Engineer: The surface our nanobody covers is mostly helical, with some neighbouring strand and loop, and belongs to a toxin from a Gammaproteobacteria bacterium.

The target is: MKGDGGGDQGDGKGESRSVKWRITVPARRDLAGIWPYTQLRWNAGQADRYLDLLTARIVWLAGNKNLWIVRDDIRDGLFCYGEGRHRIFFTETSGVLTVVRVLHERMDIKRYVK

The starting binder is: QVQLQESGGGLVQAGGSLRLSCAASGSLSDYRVLGWYRQAPGKQRELVAVIAGERIMYADSVKGRFTISRDNAKNTVYLQMDSLRPEDTAVYYCNAILRSRMYGEYWGQGTQVTVSS

Analyst: Every structure and binding effect here comes from computation, not experiment. Numbering runs sequentially along each chain, without an antibody scheme.

Engineer: Does R101Y, in CDR3, damage binding to the target?

Analyst: It does; predicted binding suffers badly. The binder's R101 only grazes target R28 and A32, yet the tyrosine mutant cannot be placed reliably. Such light contacts don't explain the loss.

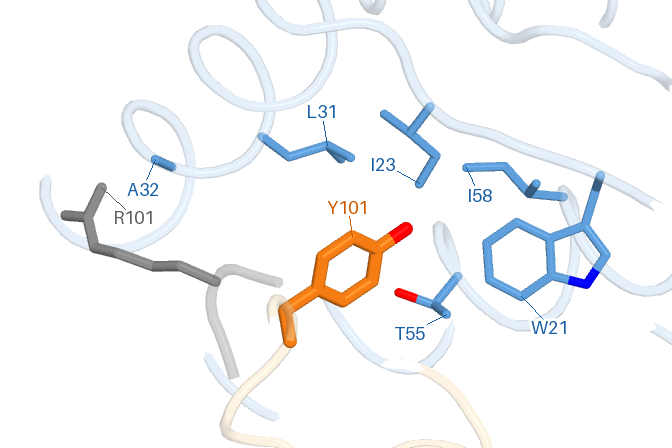
R101Y near target W21, I23, L31 and A32, with the old side chain gray, the new one orange and target residues blue. In every panel, a dashed line is a polar contact in that particular model; only those that persist from model to model count as bonds in the text.

Engineer: How would A59F in CDR2, together with R101L, change the interaction?

Analyst: It would be expected to weaken it greatly. The binder shifts, its V50 losing packing against target W60 and its E105 against target W21. Both swapped positions only brush the target before and after, and their effects can't be separated.

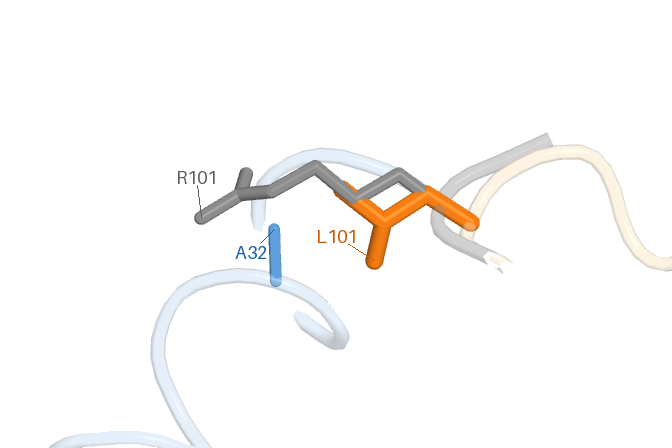
R101L beside target A32.

Engineer: Predict the effect of Y58Q in CDR2 and E105S in CDR3 on complex formation.

Analyst: Complex formation is predicted to be favoured, making this the best design so far, and both swaps carry forward. Binder position 58 skims target W60 either way. S105 gives up glutamate's hydrogen bond and packing with target W21 and lies lightly along the target's glycine-rich N-terminus, while binder M57 gains packing against target R57. Removing a negative charge near target D4 may help, but neither swap is isolated.

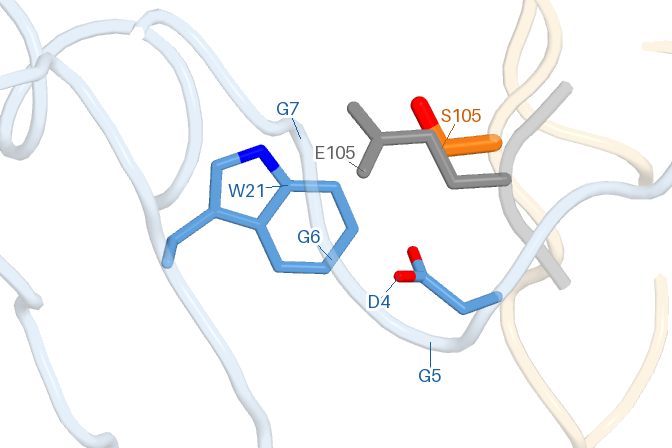
E105S with target D4, G5, G6, G7 and W21.

Engineer: I'm tempted to drop V33L, in CDR1. Would that mean missing a better binder?

Analyst: No, drop it; predicted binding declines sharply. Valine rests against T55 and A56 on the target helix, whereas leucine keeps T55 but trades A56 for V59. The longer side chain probably fits this spot poorly, although it is also hydrophobic.

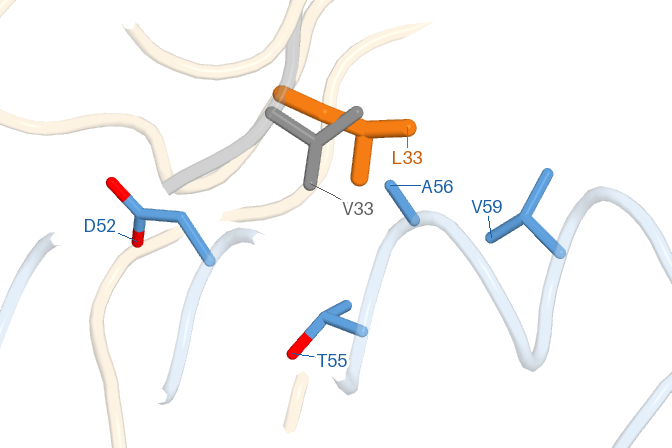
V33L facing target D52, T55, A56 and V59.

Engineer: Assess whether the reversion Q58Y, with Y103F in CDR3, damages binding.

Analyst: It does; modelled binding suffers heavily. Binder Y103 lies against target W21, I23, R28, L31 and T55, and phenylalanine, lacking the hydroxyl, keeps all but R28. Binder M57 also loses target R57. Either swap could be responsible.

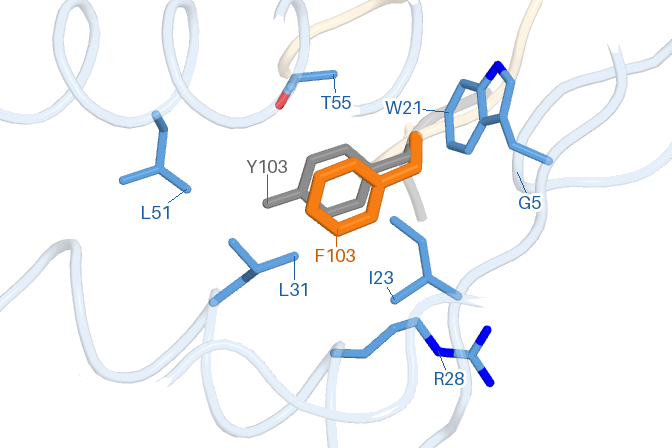
Y103F among target W21, I23, R28, L31 and T55.

Engineer: How would V33P change the interaction?

Analyst: It would weaken it severely in the prediction, leaving no dependable binding arrangement. Proline restricts the backbone and lacks an amide hydrogen, so it may distort the segment where valine meets target T55 and A56.

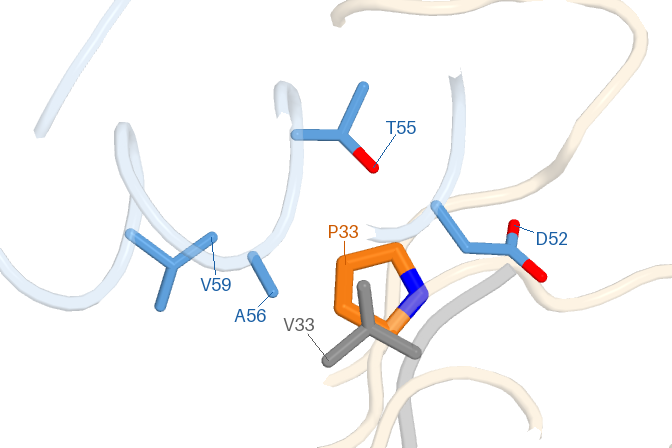
V33P opposite target D52, T55, A56 and V59.

Engineer: What do you predict for complex formation with R99K and S105D, both in CDR3?

Analyst: It is predicted to be strongly disfavoured. Binder R99 forms a salt bridge with target D52, whereas lysine pairs with target D48. D105 adds hydrogen bonds to the target backbone from G3 to G5, but the binder moves and its Y103 comes off target W21, L31 and T55. The new bonds apparently don't repay those losses.

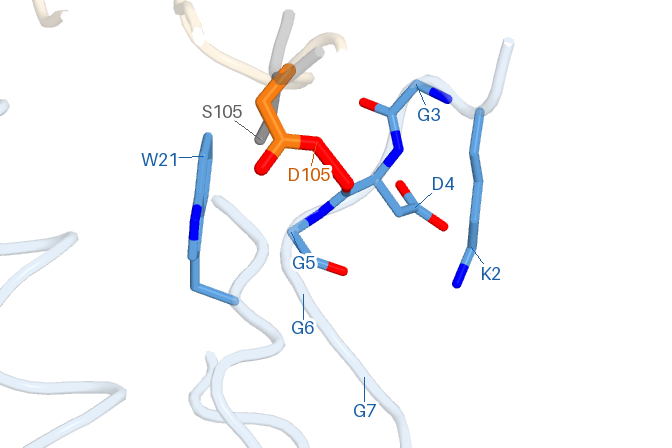
S105D alongside target K2 through G7 and W21.

Engineer: Would dropping I97F, in CDR3, mean missing a better binder?

Analyst: No; expected binding falls steeply. Isoleucine sits against target W21 and T55, and with phenylalanine no trustworthy complex emerges. A rigid ring may be too bulky there.

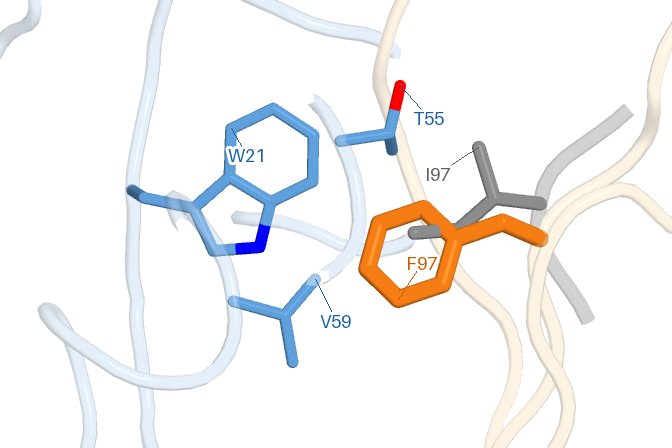
I97F near target W21, T55 and V59.

Engineer: Does pairing Y103F with S105D harm binding?

Analyst: It does; computed binding suffers. Binder F103 loses target W21 and T55 while picking up M1. D105 leans on target G3 and W21 and hydrogen-bonds to the backbone of D4. Contacts with that probably flexible tail may be a poor substitute for the tyrosine's packing.

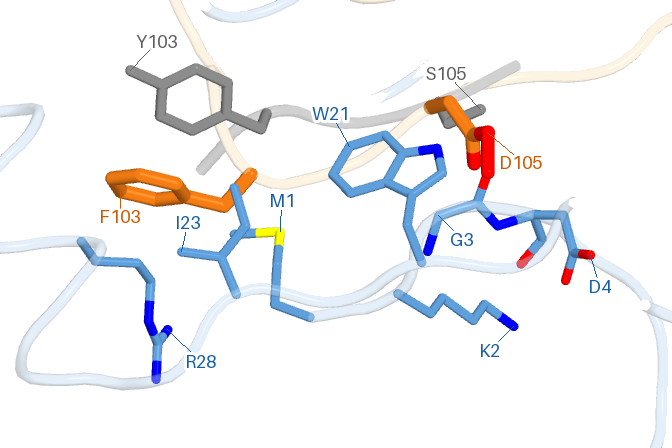
Y103F and S105D with target M1, G3, D4, W21, I23 and R28.

Engineer: How would R99K on its own affect the interaction?

Analyst: It would be expected to weaken it greatly. Lysine again forms a salt bridge with target D48 in place of arginine's bridge to D52. The binder shifts and its Y103 loses target W21, although its R32 gains packing against target L51 and a hydrogen bond to the backbone of D48. Positive charge alone seems insufficient here; arginine's longer reach and broad guanidinium group probably matter.

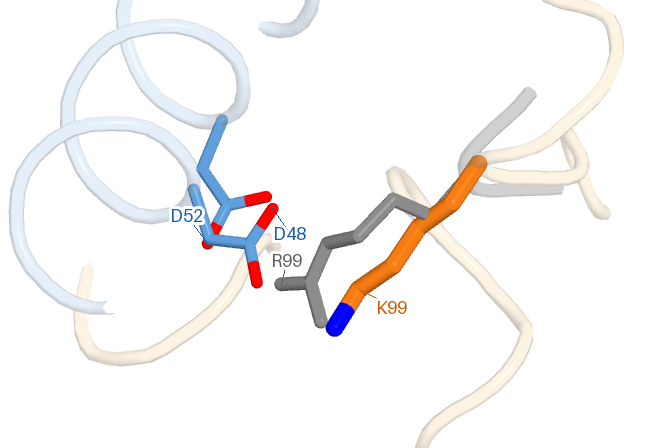
R99K beside target D48 and D52.

Engineer: Predict the effect of G104R and S105L, neighbours in CDR3, on complex formation.

Analyst: It is predicted to be heavily disfavoured. Binder position 104 exchanges a faint contact with target D4 for one with G5, and L105 settles against target W21, which serine only brushes. The contacts offer no clear reason for the drop.

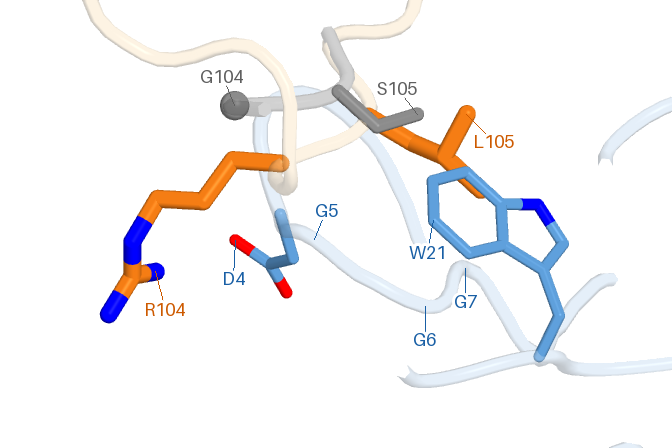
G104R and S105L beside target D4 through G7 and W21.

Engineer: I'm tempted to drop the mutant pairing V33E with Y106I in CDR3. Would I miss a better binder?

Analyst: No, drop it; predicted binding declines steeply, and the mutant has no reliable placement. Glutamate would probably bury a charge where valine meets target T55 and A56. Binder Y106's packing against target K2 and G3 is also at stake, so the blame may be shared.

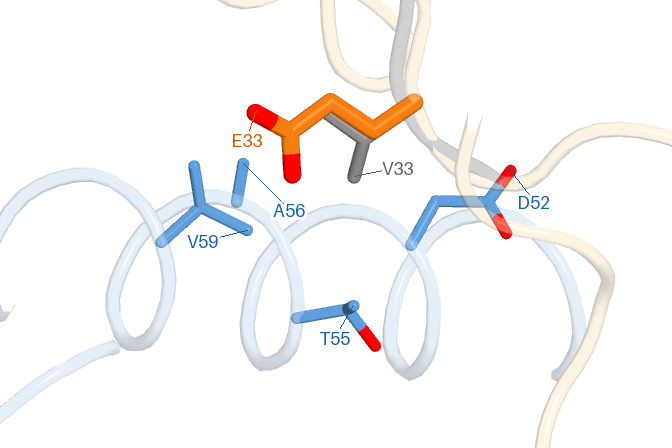
V33E overlaid on the earlier design's pose, with target D52, T55, A56 and V59.

Engineer: Assess whether Y103G with S105D damages binding.

Analyst: It does; predicted binding suffers. Glycine retains only glancing contacts in place of the ring's broad packing, and the binder shifts, while its D105 again bonds to the backbone of target D4. Losing the ring plausibly costs something, though phenylalanine with the same S105D also trails the best design so far.

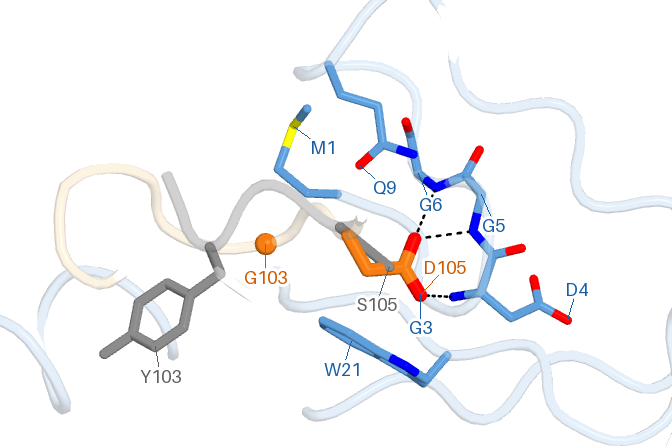
Y103G and S105D with target M1, G3, D4 and W21.

Engineer: How would G104E change the interaction?

Analyst: It would be expected to strengthen it, and G104E joins the best design so far. Glycine grazes target D4, glutamate makes no lasting target contact, and binder M57 loses its packing with target R57. The contacts don't explain the gain.

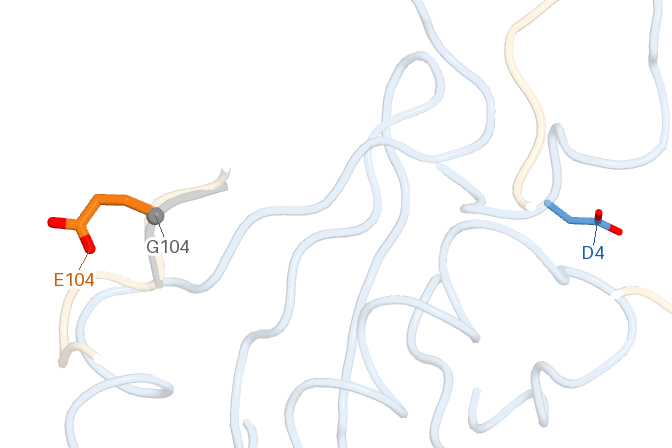
G104E with target D4.

Engineer: What do you predict for complex formation with Q58Y and R99K together?

Analyst: It is predicted to be strongly disfavoured. Binder K99 only skims target D48 and D52, with no salt bridge, and binder Y103 loses target R28. Position 58 still just brushes target W60. The missing bridge to D52 fits the other lysine mutants, although Q58Y may contribute.

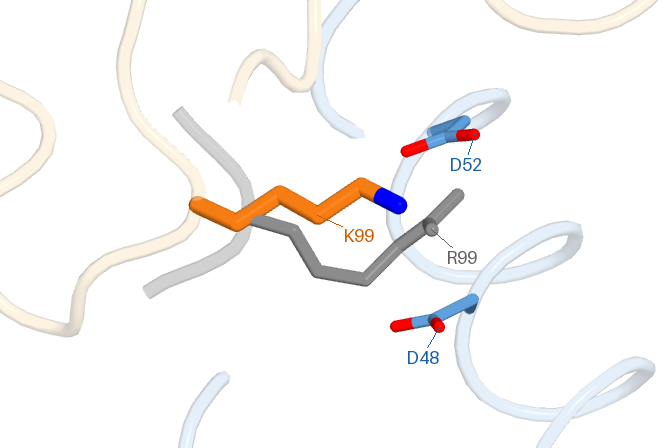
R99K near target D48 and D52.

Engineer: If I drop G53S with E54D, both in CDR2, do I miss a better binder?

Analyst: Yes, keep it; it is predicted to bind better, so both swaps enter the best design so far. Where glycine has no steady contact, S53 packs against target R49 and hydrogen-bonds to target D52. D54 keeps glutamate's salt bridge to R49 on a shorter side chain. The serine's contacts are a plausible explanation, but the gain belongs to the pair.

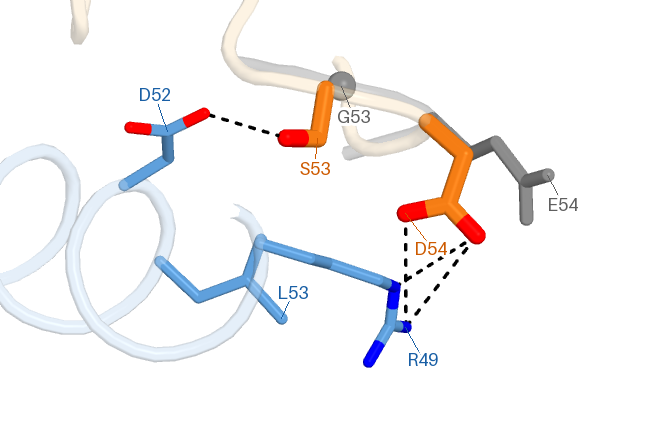
G53S and E54D facing target R49, D52 and L53.

Engineer: Does A59L with I97Y damage binding?

Analyst: It does; modelled binding declines. Binder Y97 keeps target W21 and adds a hydrogen bond to it, but exchanges T55 for V59, while binder L59 merely grazes target W60 and N64. The binder shifts, and its Q44 loses target R17. As with phenylalanine, a ring at 97 may fit poorly, though A59L clouds the comparison.

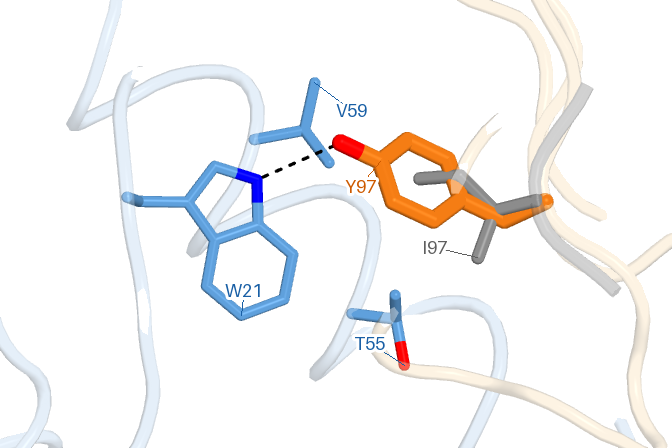
I97Y beside target W21, T55 and V59.

Engineer: How would S53G and R55L, both in CDR2, change the interaction?

Analyst: They are predicted to weaken it. Reverting to glycine removes the contacts with target R49 and D52. Binder R55 packs against target L53 and forms a salt bridge with target E83, and leucine loses the bridge and most of the packing as the binder shifts. Any relief from repulsion by target R57 seems insufficient.

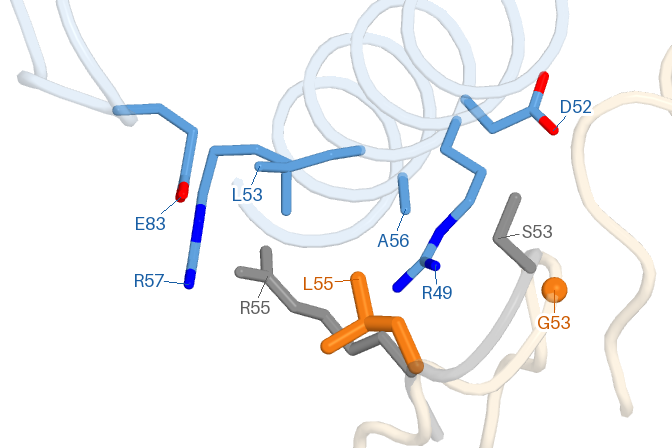
S53G and R55L with target R49, D52, L53, R57 and E83.

Engineer: Predict the effect of R32E in CDR1 and M57Q in CDR2 on complex formation.

Analyst: It is predicted to be severely disfavoured, with no credible binding arrangement. Binder R32 forms a salt bridge with target D52, which glutamate would probably repel. Glutamine also puts a polar group where methionine covers target A56 and W60. Either could matter.

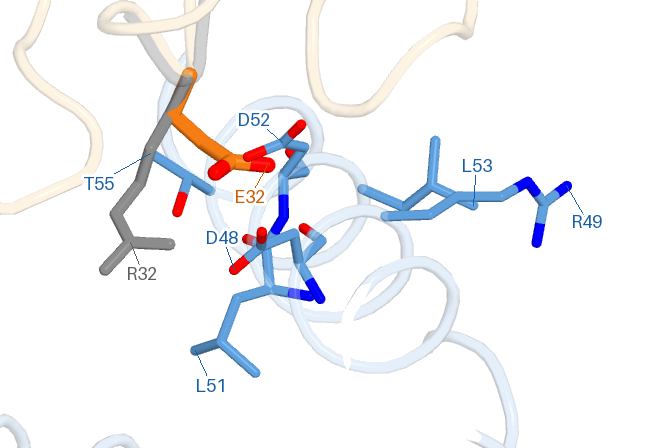
R32E overlaid on the earlier design's pose, with target D48, L51, D52 and T55.

Engineer: Which design comes out best overall?

Analyst: The one carrying G53S, E54D, Y58Q, G104E and E105S. It is predicted to bind far better than the start, with a confidently modelled interface.

Its sequence is: QVQLQESGGGLVQAGGSLRLSCAASGSLSDYRVLGWYRQAPGKQRELVAVIASDRIMQADSVKGRFTISRDNAKNTVYLQMDSLRPEDTAVYYCNAILRSRMYESYWGQGTQVTVSS

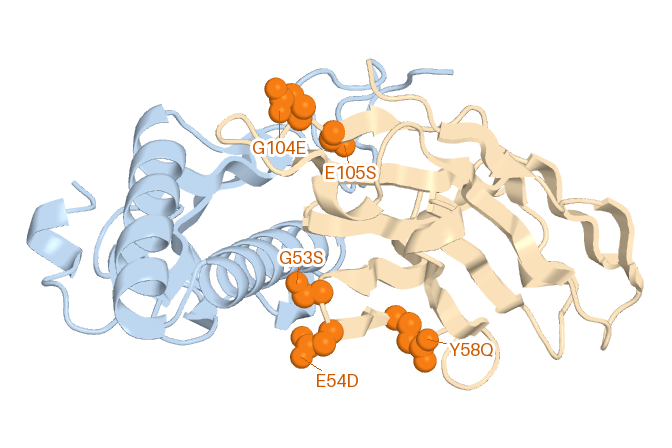
The final complex, with the target pale blue, the binder pale orange and side chains that differ from the start as orange spheres.

Engineer: So what does this target want from a binder?

Analyst: The predictions favour polar partners along the target helix: binder R32, R99 and S53 around target D52, an acid at binder 54 for target R49, and binder R55 reaching target E83 on a nearby strand. For packing, they favour compact V33 against target T55 and A56, aliphatic I97 against target W21 and T55, and Y103 across target W21, I23, R28, L31 and T55. Binder L47, V50 and M57 cover target W60, though none is varied alone.

At the binder's edges, they favour keeping R101, with glutamate at 104 and Q58 paired with S105. They argue against leucine, proline or glutamate at 33, rings at 97, lysine at 99, an acid facing target D52, and giving up central packing for hydrogen bonds to the target's tail.